Researcher: The target is the purine-binding chemotaxis protein CheW from Enterocloster: MQADYERELLGFTGRERNYAVELSYVEEICFDIKISKIPCLPHYFIGMFHYRGAILPVAQLEEQSKDEQKRQVLLVLSCNGYRLGVVIPGDPYVISFEELKRIEHPEQPEFEGVWKVQDILRAGRGLTFLLDVEKTVEAMVIYK

The starting design is a 72-residue minibinder: GARFDMDVDPFHVVVLLYEKDGKLVVDIFVYDEDGNVLYTKLIFPLDTPPEKVLFSIADTANANLREMRRRQ

Predicted complex (target, then binder):
């Protein structure tokens, strides 16, 4: 039972790619959000989000269109004592790990910034990029 | 420079980012309802990765918010 839930993924579909994160990193899925935008940042950072009395940074994997910005969904990811908000396109969905098939020779996509990919899987709605939340958060908070 | 504001009821947070003397300067203000303020200045090399700056702002603002709550 415990092992089954450790393998569940939260999937979400962008304009460019399908993505997933391990469900264990997802603290909350927030709807009807207001992000305090910070100008002059690289496009993969949007600003800050007020979450339960605290402020956390907000990133995105794909640049949001103006229409997509009207209906933003935010994942609150928690890893190693840090919180990171991630704006995603559309509503997320759960993927059972046992439904997944691994691609033999995955290529790592190039993302601007520090996003890390753990694996490329065939799941749910097609090819899905499993993000490495731990390595991504580490790259964002730890200086070399 | 740049500025953003954020309500964290009952407090208000203002952050200013600007270049001064070859450095990136970040001023962080947390106000309560009575106008009392906690202020912190952060200074970074201009080539500091944006993610590091953002997490430092969050850590500092959250520390100031916790202190303001303690004073309540």
């Amino acid at each position: 039972m415990q092992a089954d839930y450790e393998r569940e993924l939260l999937g979400f579909t962008g304009r460019e790619r399908n993505y997933a994160v391990e469900l264990s990193y997802v603290e909350e899925i927030c709807f009807d959000i207001k992000i305090s935008k910070i100008p002059c940042l690289p496009h993969y950072f949007i600003g800050m989000f007020h979450y339960r009395g605290a402020i956390l940074p907000v990133a995105q994997l794909e640049e949001q269109s103006k229409d997509e910005q009207k209906r933003q969904v935010l994942l609150v990811l928690s890893c190693n004592g840090y919180r990171l908000g991630v704006v995603i396109p559309g509503d997320p969905y759960v993927i059972s790990f046992e439904e997944l098939k691994r691609i033999e020779h995955p290529e790592q996509p190039e993302f601007e910034g520090v996003w890390k990919v753990q694996d490329i899987l065939r799941a749910g709605r097609g090819l899905t990029f499993l993000l490495d939340v731990e390595k991504t958060v580490e790259a964002m908070v730890i200086y070399k | 420079g740049a500025r953003f504001d954020m309500d964290v009821d009952p407090f208000h947070v203002v952050v200013l980012l600007y270049e001064k003397d070859g450095k990136l300067v970040v001023d962080i203000f947390v106000y309560d309802e009575d106008g009392n303020v906690l202020y912190t200045k952060l200074i970074f090399p201009l080539d500091t990765p944006p993610e590091k700056v953002l997490f430092s702002i969050a850590d500092t603002a959250n520390a100031n918010l916790r202190e303001m709550r303690r004073r309540q």

Where does it sit?

Modeller: Its first strand lies against the target's Ile38, Met48 and His50, and its helix covers a hydrophobic patch that includes the target's Leu41, Phe45, Ile55 and Met140. Every structure and outcome here is predicted, and none is measured.

Researcher: Imagine mutating binder arginine 69 to phenylalanine. How would affinity compare?

Modeller: Predicted affinity is roughly unchanged, so the start remains our working design. Arg69, on the helix, hydrogen-bonds to the backbone of target Gly53, which phenylalanine only grazes. That bond appears dispensable.

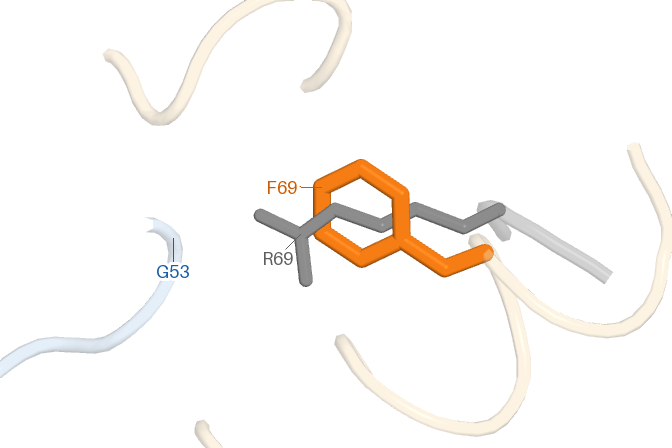
Arginine 69 to phenylalanine beside target Gly53, with the old side chain gray, the new one orange and the target blue. Throughout, dashed lines are the polar contacts of just the one model drawn; a bond that most other predictions lack is treated as absent in the text.

Researcher: Would the phenylalanine 4 to arginine mutant bind better or worse?

Modeller: Far worse, by prediction. In the first strand, Phe4 rests on target Ile38 and Met48. The mutant has no reliable placement, plausibly because a charge suits these greasy neighbours poorly.

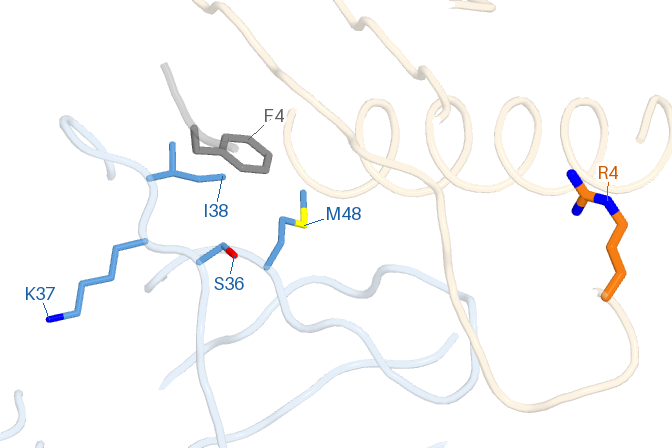
Phenylalanine 4 to arginine, overlaid on the earlier pose, near target Ile38 and Met48.

Researcher: Does leucine 54 to phenylalanine favour or disfavour binding?

Modeller: It disfavours predicted binding. From the helix, Leu54 nestles against target Leu41, Phe45 and Met48. The ring keeps these and reaches target Ile38, so added contacts need not mean a better fit.

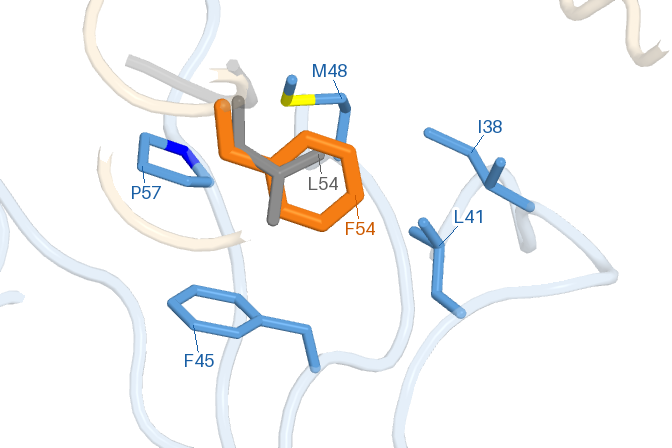
Leucine 54 to phenylalanine among target Ile38, Leu41, Phe45 and Met48.

Researcher: Is asparagine 62 to tryptophan predicted to strengthen or weaken binding?

Modeller: It is predicted to weaken it greatly. Helix residue Asn62 touches target Ala54 and hydrogen-bonds to the backbone of target Ile55. Bulky tryptophan probably cannot reproduce that arrangement, and no convincing complex emerges.

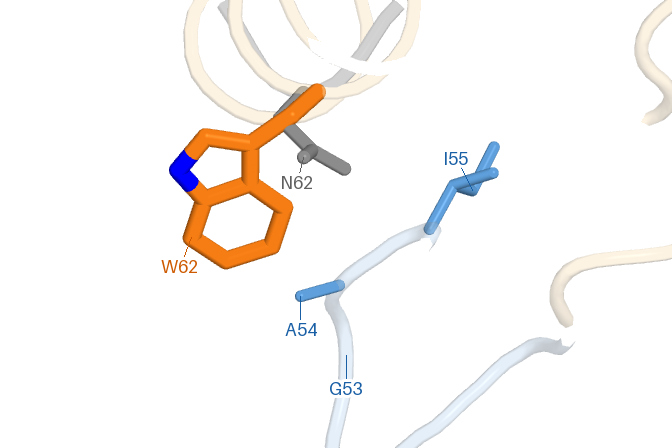
Asparagine 62 to tryptophan beside target Gly53, Ala54 and Ile55.

Researcher: With methionine 6 to isoleucine, does the binder hold on as well?

Modeller: Yes, it is predicted to hold on better, and this becomes the working design. Both side chains reach from the first strand to target Ser36, Met48, Phe49, His50 and Ile55, so those contacts don't explain the gain. Isoleucine's preference for strands may help.

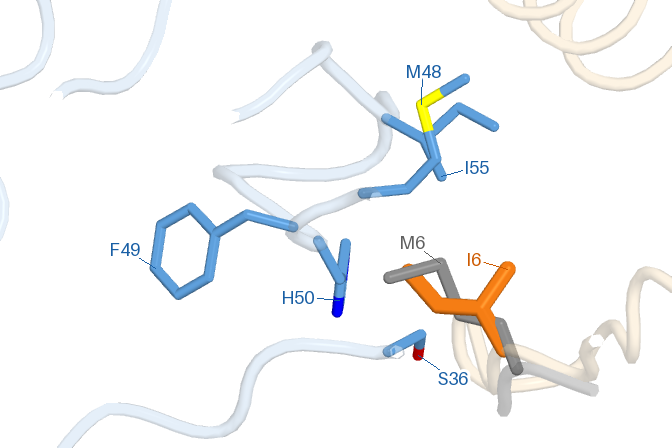
Methionine 6 to isoleucine among target Ser36, Met48, His50 and Ile55.

Researcher: What does lysine 52 to glutamate do?

Modeller: It impairs modelled binding. Early in the helix, Lys52 brushes target Met140, Val141 and Tyr143, whereas glutamate settles against target Ile142. Binder Pro49 also loses target Tyr143, so the charge reversal may disturb the fit along the target's tail.

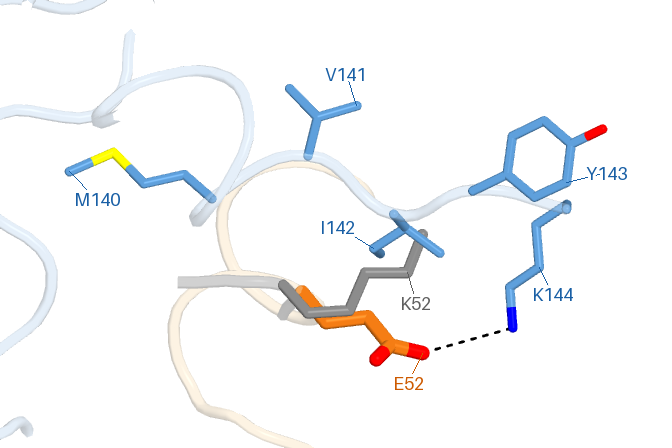
Lysine 52 to glutamate near target Met140 through Lys144.

Researcher: Suppose the working design differs only by leucine 54 to tyrosine. How does affinity compare?

Modeller: Computed affinity is lower. Like phenylalanine, tyrosine adds target Ile38 to leucine's contacts, again suggesting that an aromatic ring fits this patch less well.

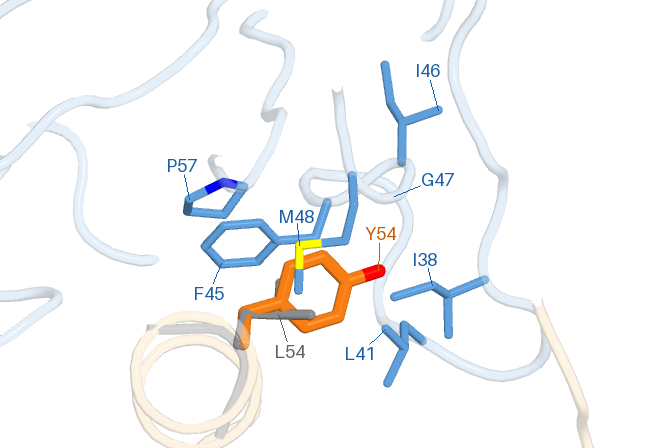
Leucine 54 to tyrosine among target Ile38, Leu41, Phe45 and Met48.

Researcher: Would the aspartate 7 to asparagine mutant bind better or worse?

Modeller: Neither; predicted binding is about the same, and Asp7 stays. Either residue at this strand position only skims target His50, so the charge seems to matter little.

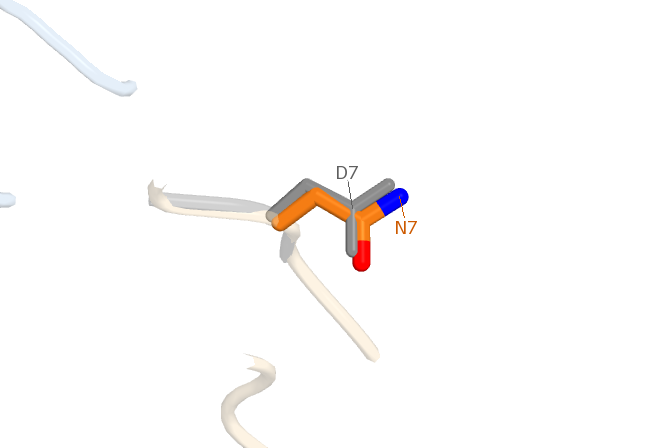
Aspartate 7 to asparagine, with no target residue close enough to draw.

Researcher: Does valine 13 to isoleucine favour or disfavour binding?

Modeller: It favours predicted binding, and joins Ile6 in the working design. Val13, in the second strand, has no consistent target contact at this stage. Isoleucine, one carbon larger, reaches target Ile55 and probably fills a small gap.

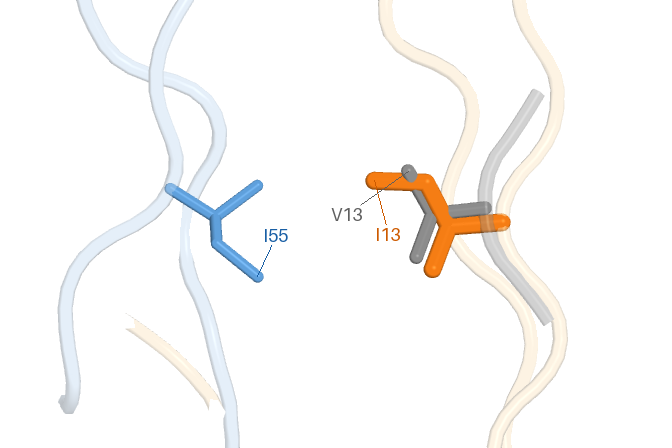
Valine 13 to isoleucine beside target Ile55.

Researcher: Should isoleucine 57 to serine strengthen or weaken binding?

Modeller: It is predicted to weaken it sharply. Ile57, on the helix, presses against target Met48, which the small, polar serine hardly reaches. Binder Ile6 also loses target Ser36, Phe49 and His50, suggesting that the loosening spreads to the strand.

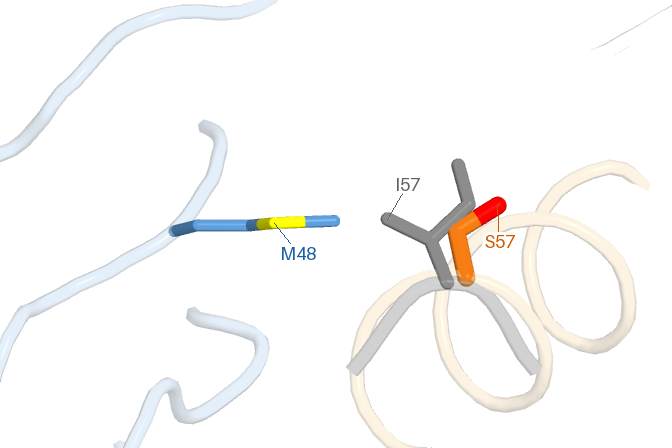
Isoleucine 57 to serine beside target Met48.

Researcher: Does the alanine 58 to leucine mutant hold on as well as before?

Modeller: No, its predicted hold is far weaker. Ala58 tucks the helix against target Met48 and Pro57. Leucine yields no dependable bound structure, probably for lack of room.

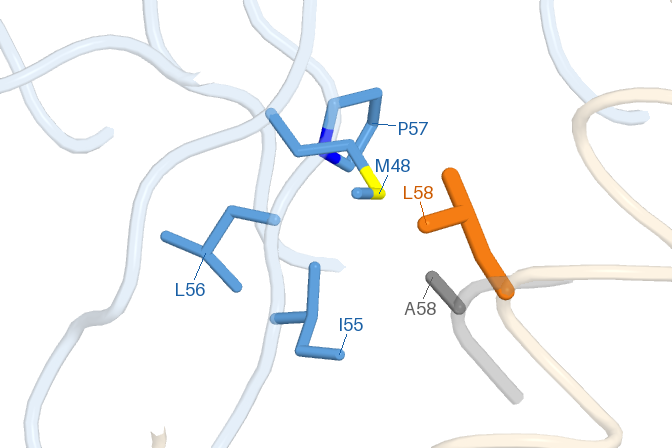
Alanine 58 to leucine near target Met48, Ile55 and Pro57.

Researcher: What does lysine 52 to glutamate do now that the binder carries Ile13?

Modeller: It impairs predicted binding, this time severely. Lysine's contact with target Tyr143 gives way to glutamate's with target Ile142. Binder Pro49 again loses that tyrosine, while binder Ile13 and Leu54 lose target Ile55 and Pro57 respectively, which may explain the larger cost.

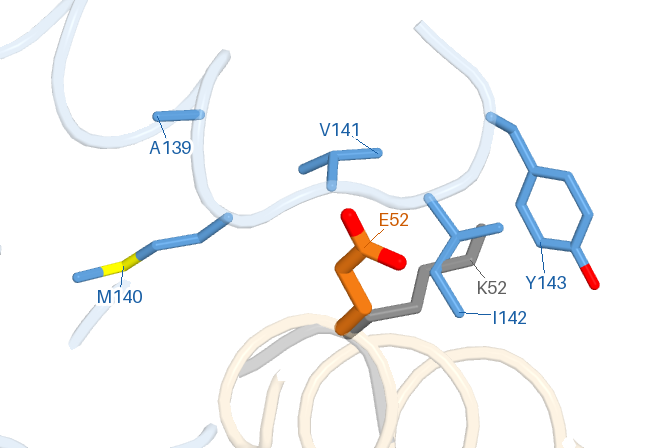
Lysine 52 to glutamate near target Ala139 through Tyr143.

Researcher: Imagine isoleucine 6 to tyrosine. How would affinity compare?

Modeller: Expected affinity is far lower. Ile6 fits among target residues including Met48, His50 and Ile55, while the mutant cannot be placed with confidence. The ring is probably too large for a space that accepts methionine or isoleucine.

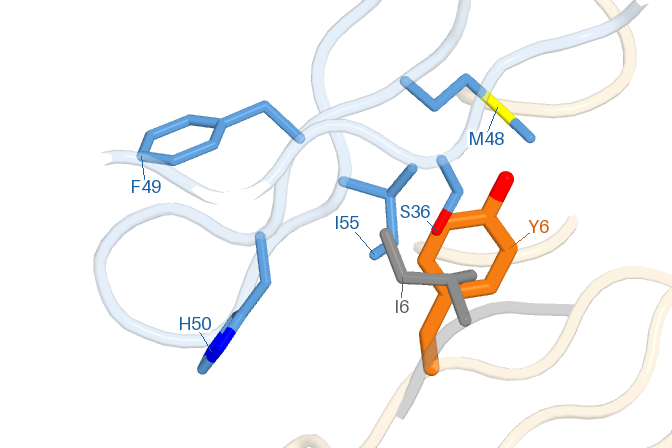
Isoleucine 6 to tyrosine among target Ser36, Met48, His50 and Ile55.

Researcher: Would the leucine 54 to serine mutant bind better or worse?

Modeller: Worse, by prediction. Serine keeps target Phe45 but gives up target Leu41, Met48 and Pro57. Together with the aromatic mutants, this points to a need for a medium-sized hydrophobic side chain.

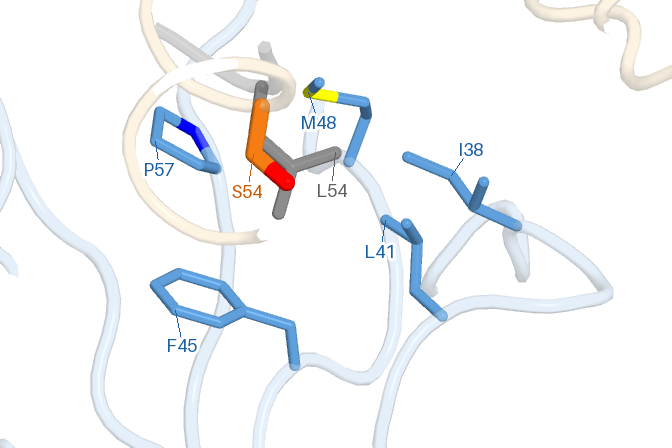
Leucine 54 to serine among target Leu41, Phe45, Met48 and Pro57.

Researcher: Is aspartate 59 to proline favourable or unfavourable?

Modeller: It strongly disfavours modelled binding. Asp59 only grazes target Tyr82, and proline makes no lasting contact. The likelier cause is proline distorting the helix, consistent with binder Pro49 and Lys52 both losing target Tyr143.

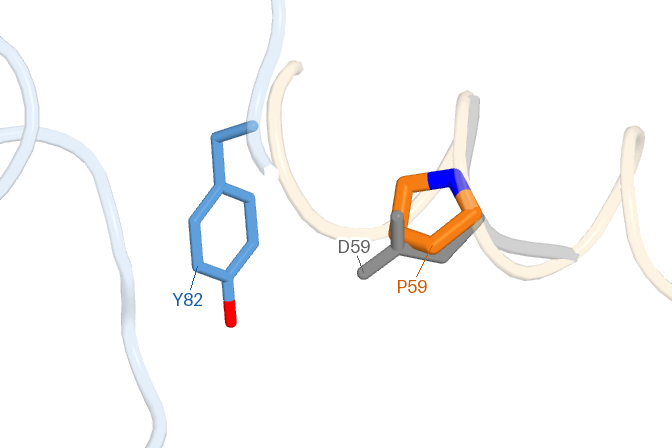
Aspartate 59 to proline near target Tyr82.

Researcher: Is glutamate 51 to glycine predicted to strengthen or weaken binding?

Modeller: It is predicted to strengthen it greatly, and enters the working design. Near the start of the helix, Glu51 lies against target Phe45 and Met140. Glycine instead forms a backbone-to-backbone hydrogen bond with that methionine. Binder Pro49 gains target Val141 and Ile142, and binder Pro50 gains target Lys144. Removing the side chain seems to let the chains draw closer, outweighing losses such as binder Lys52's contact with target Tyr143.

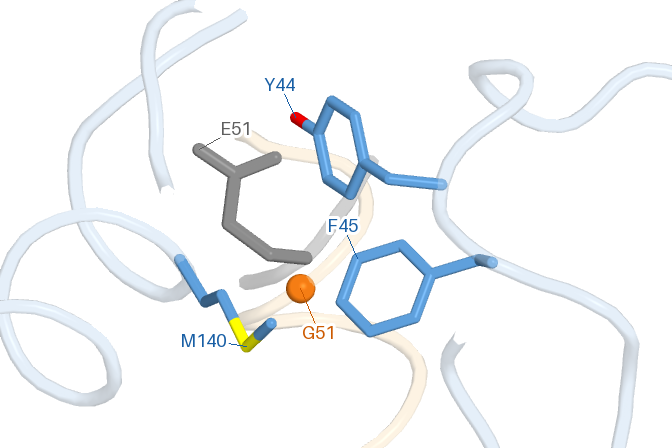
Glutamate 51 to glycine near target Tyr44, Phe45 and Met140.

Researcher: With phenylalanine 4 to glycine, does the binder hold on as well?

Modeller: No, it is expected to hold less well, so Phe4 stays. The ring's packing on target Ile38 and Met48 dwindles to glancing contact with target Lys37 and Ile38. Binder Ile6 also loses target Phe49, His50 and Ile55, so the ring may anchor the strand.

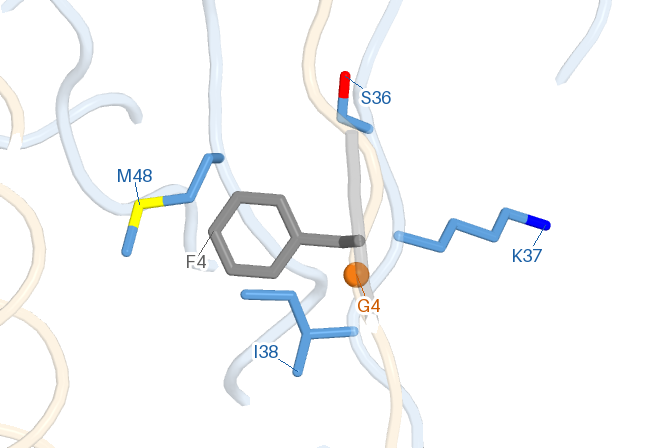
Phenylalanine 4 to glycine near target Lys37, Ile38 and Met48.

Researcher: Which design comes out best overall?

Modeller: The one combining methionine 6 to isoleucine, valine 13 to isoleucine and glutamate 51 to glycine: GARFDIDVDPFHIVVLLYEKDGKLVVDIFVYDEDGNVLYTKLIFPLDTPPGKVLFSIADTANANLREMRRRQ

It is predicted to bind far better than the start, with a confidently modelled interface.

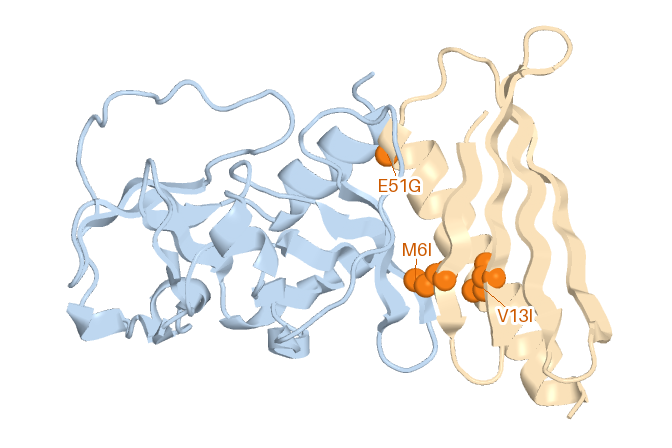
The final complex, target pale blue and binder pale orange, with side chains that differ from the start as orange spheres.

Researcher: So what does this target want from a binder?

Modeller: The predictions favour closely fitted hydrophobic side chains around the target's Met48 and Ile55. On the binder, that means an aromatic Phe4, branched Ile6, Ile13 and Ile57, medium-sized Leu54 and small Ala58. Binder Phe55 also covers target Pro57, Tyr82 and Leu84, though no mutant tests it. The predictions further favour hydrogen bonds to the target's backbone from binder Gly51 and Asn62, while binder positions 7 and 69 tolerate the substitutions tried.

In the binder, they argue against arginine or glycine at 4, aromatic rings at 6, 54 or 62, serine at 54 or 57, extra bulk at 58, glutamate at 51 or 52, and proline in mid-helix at 59.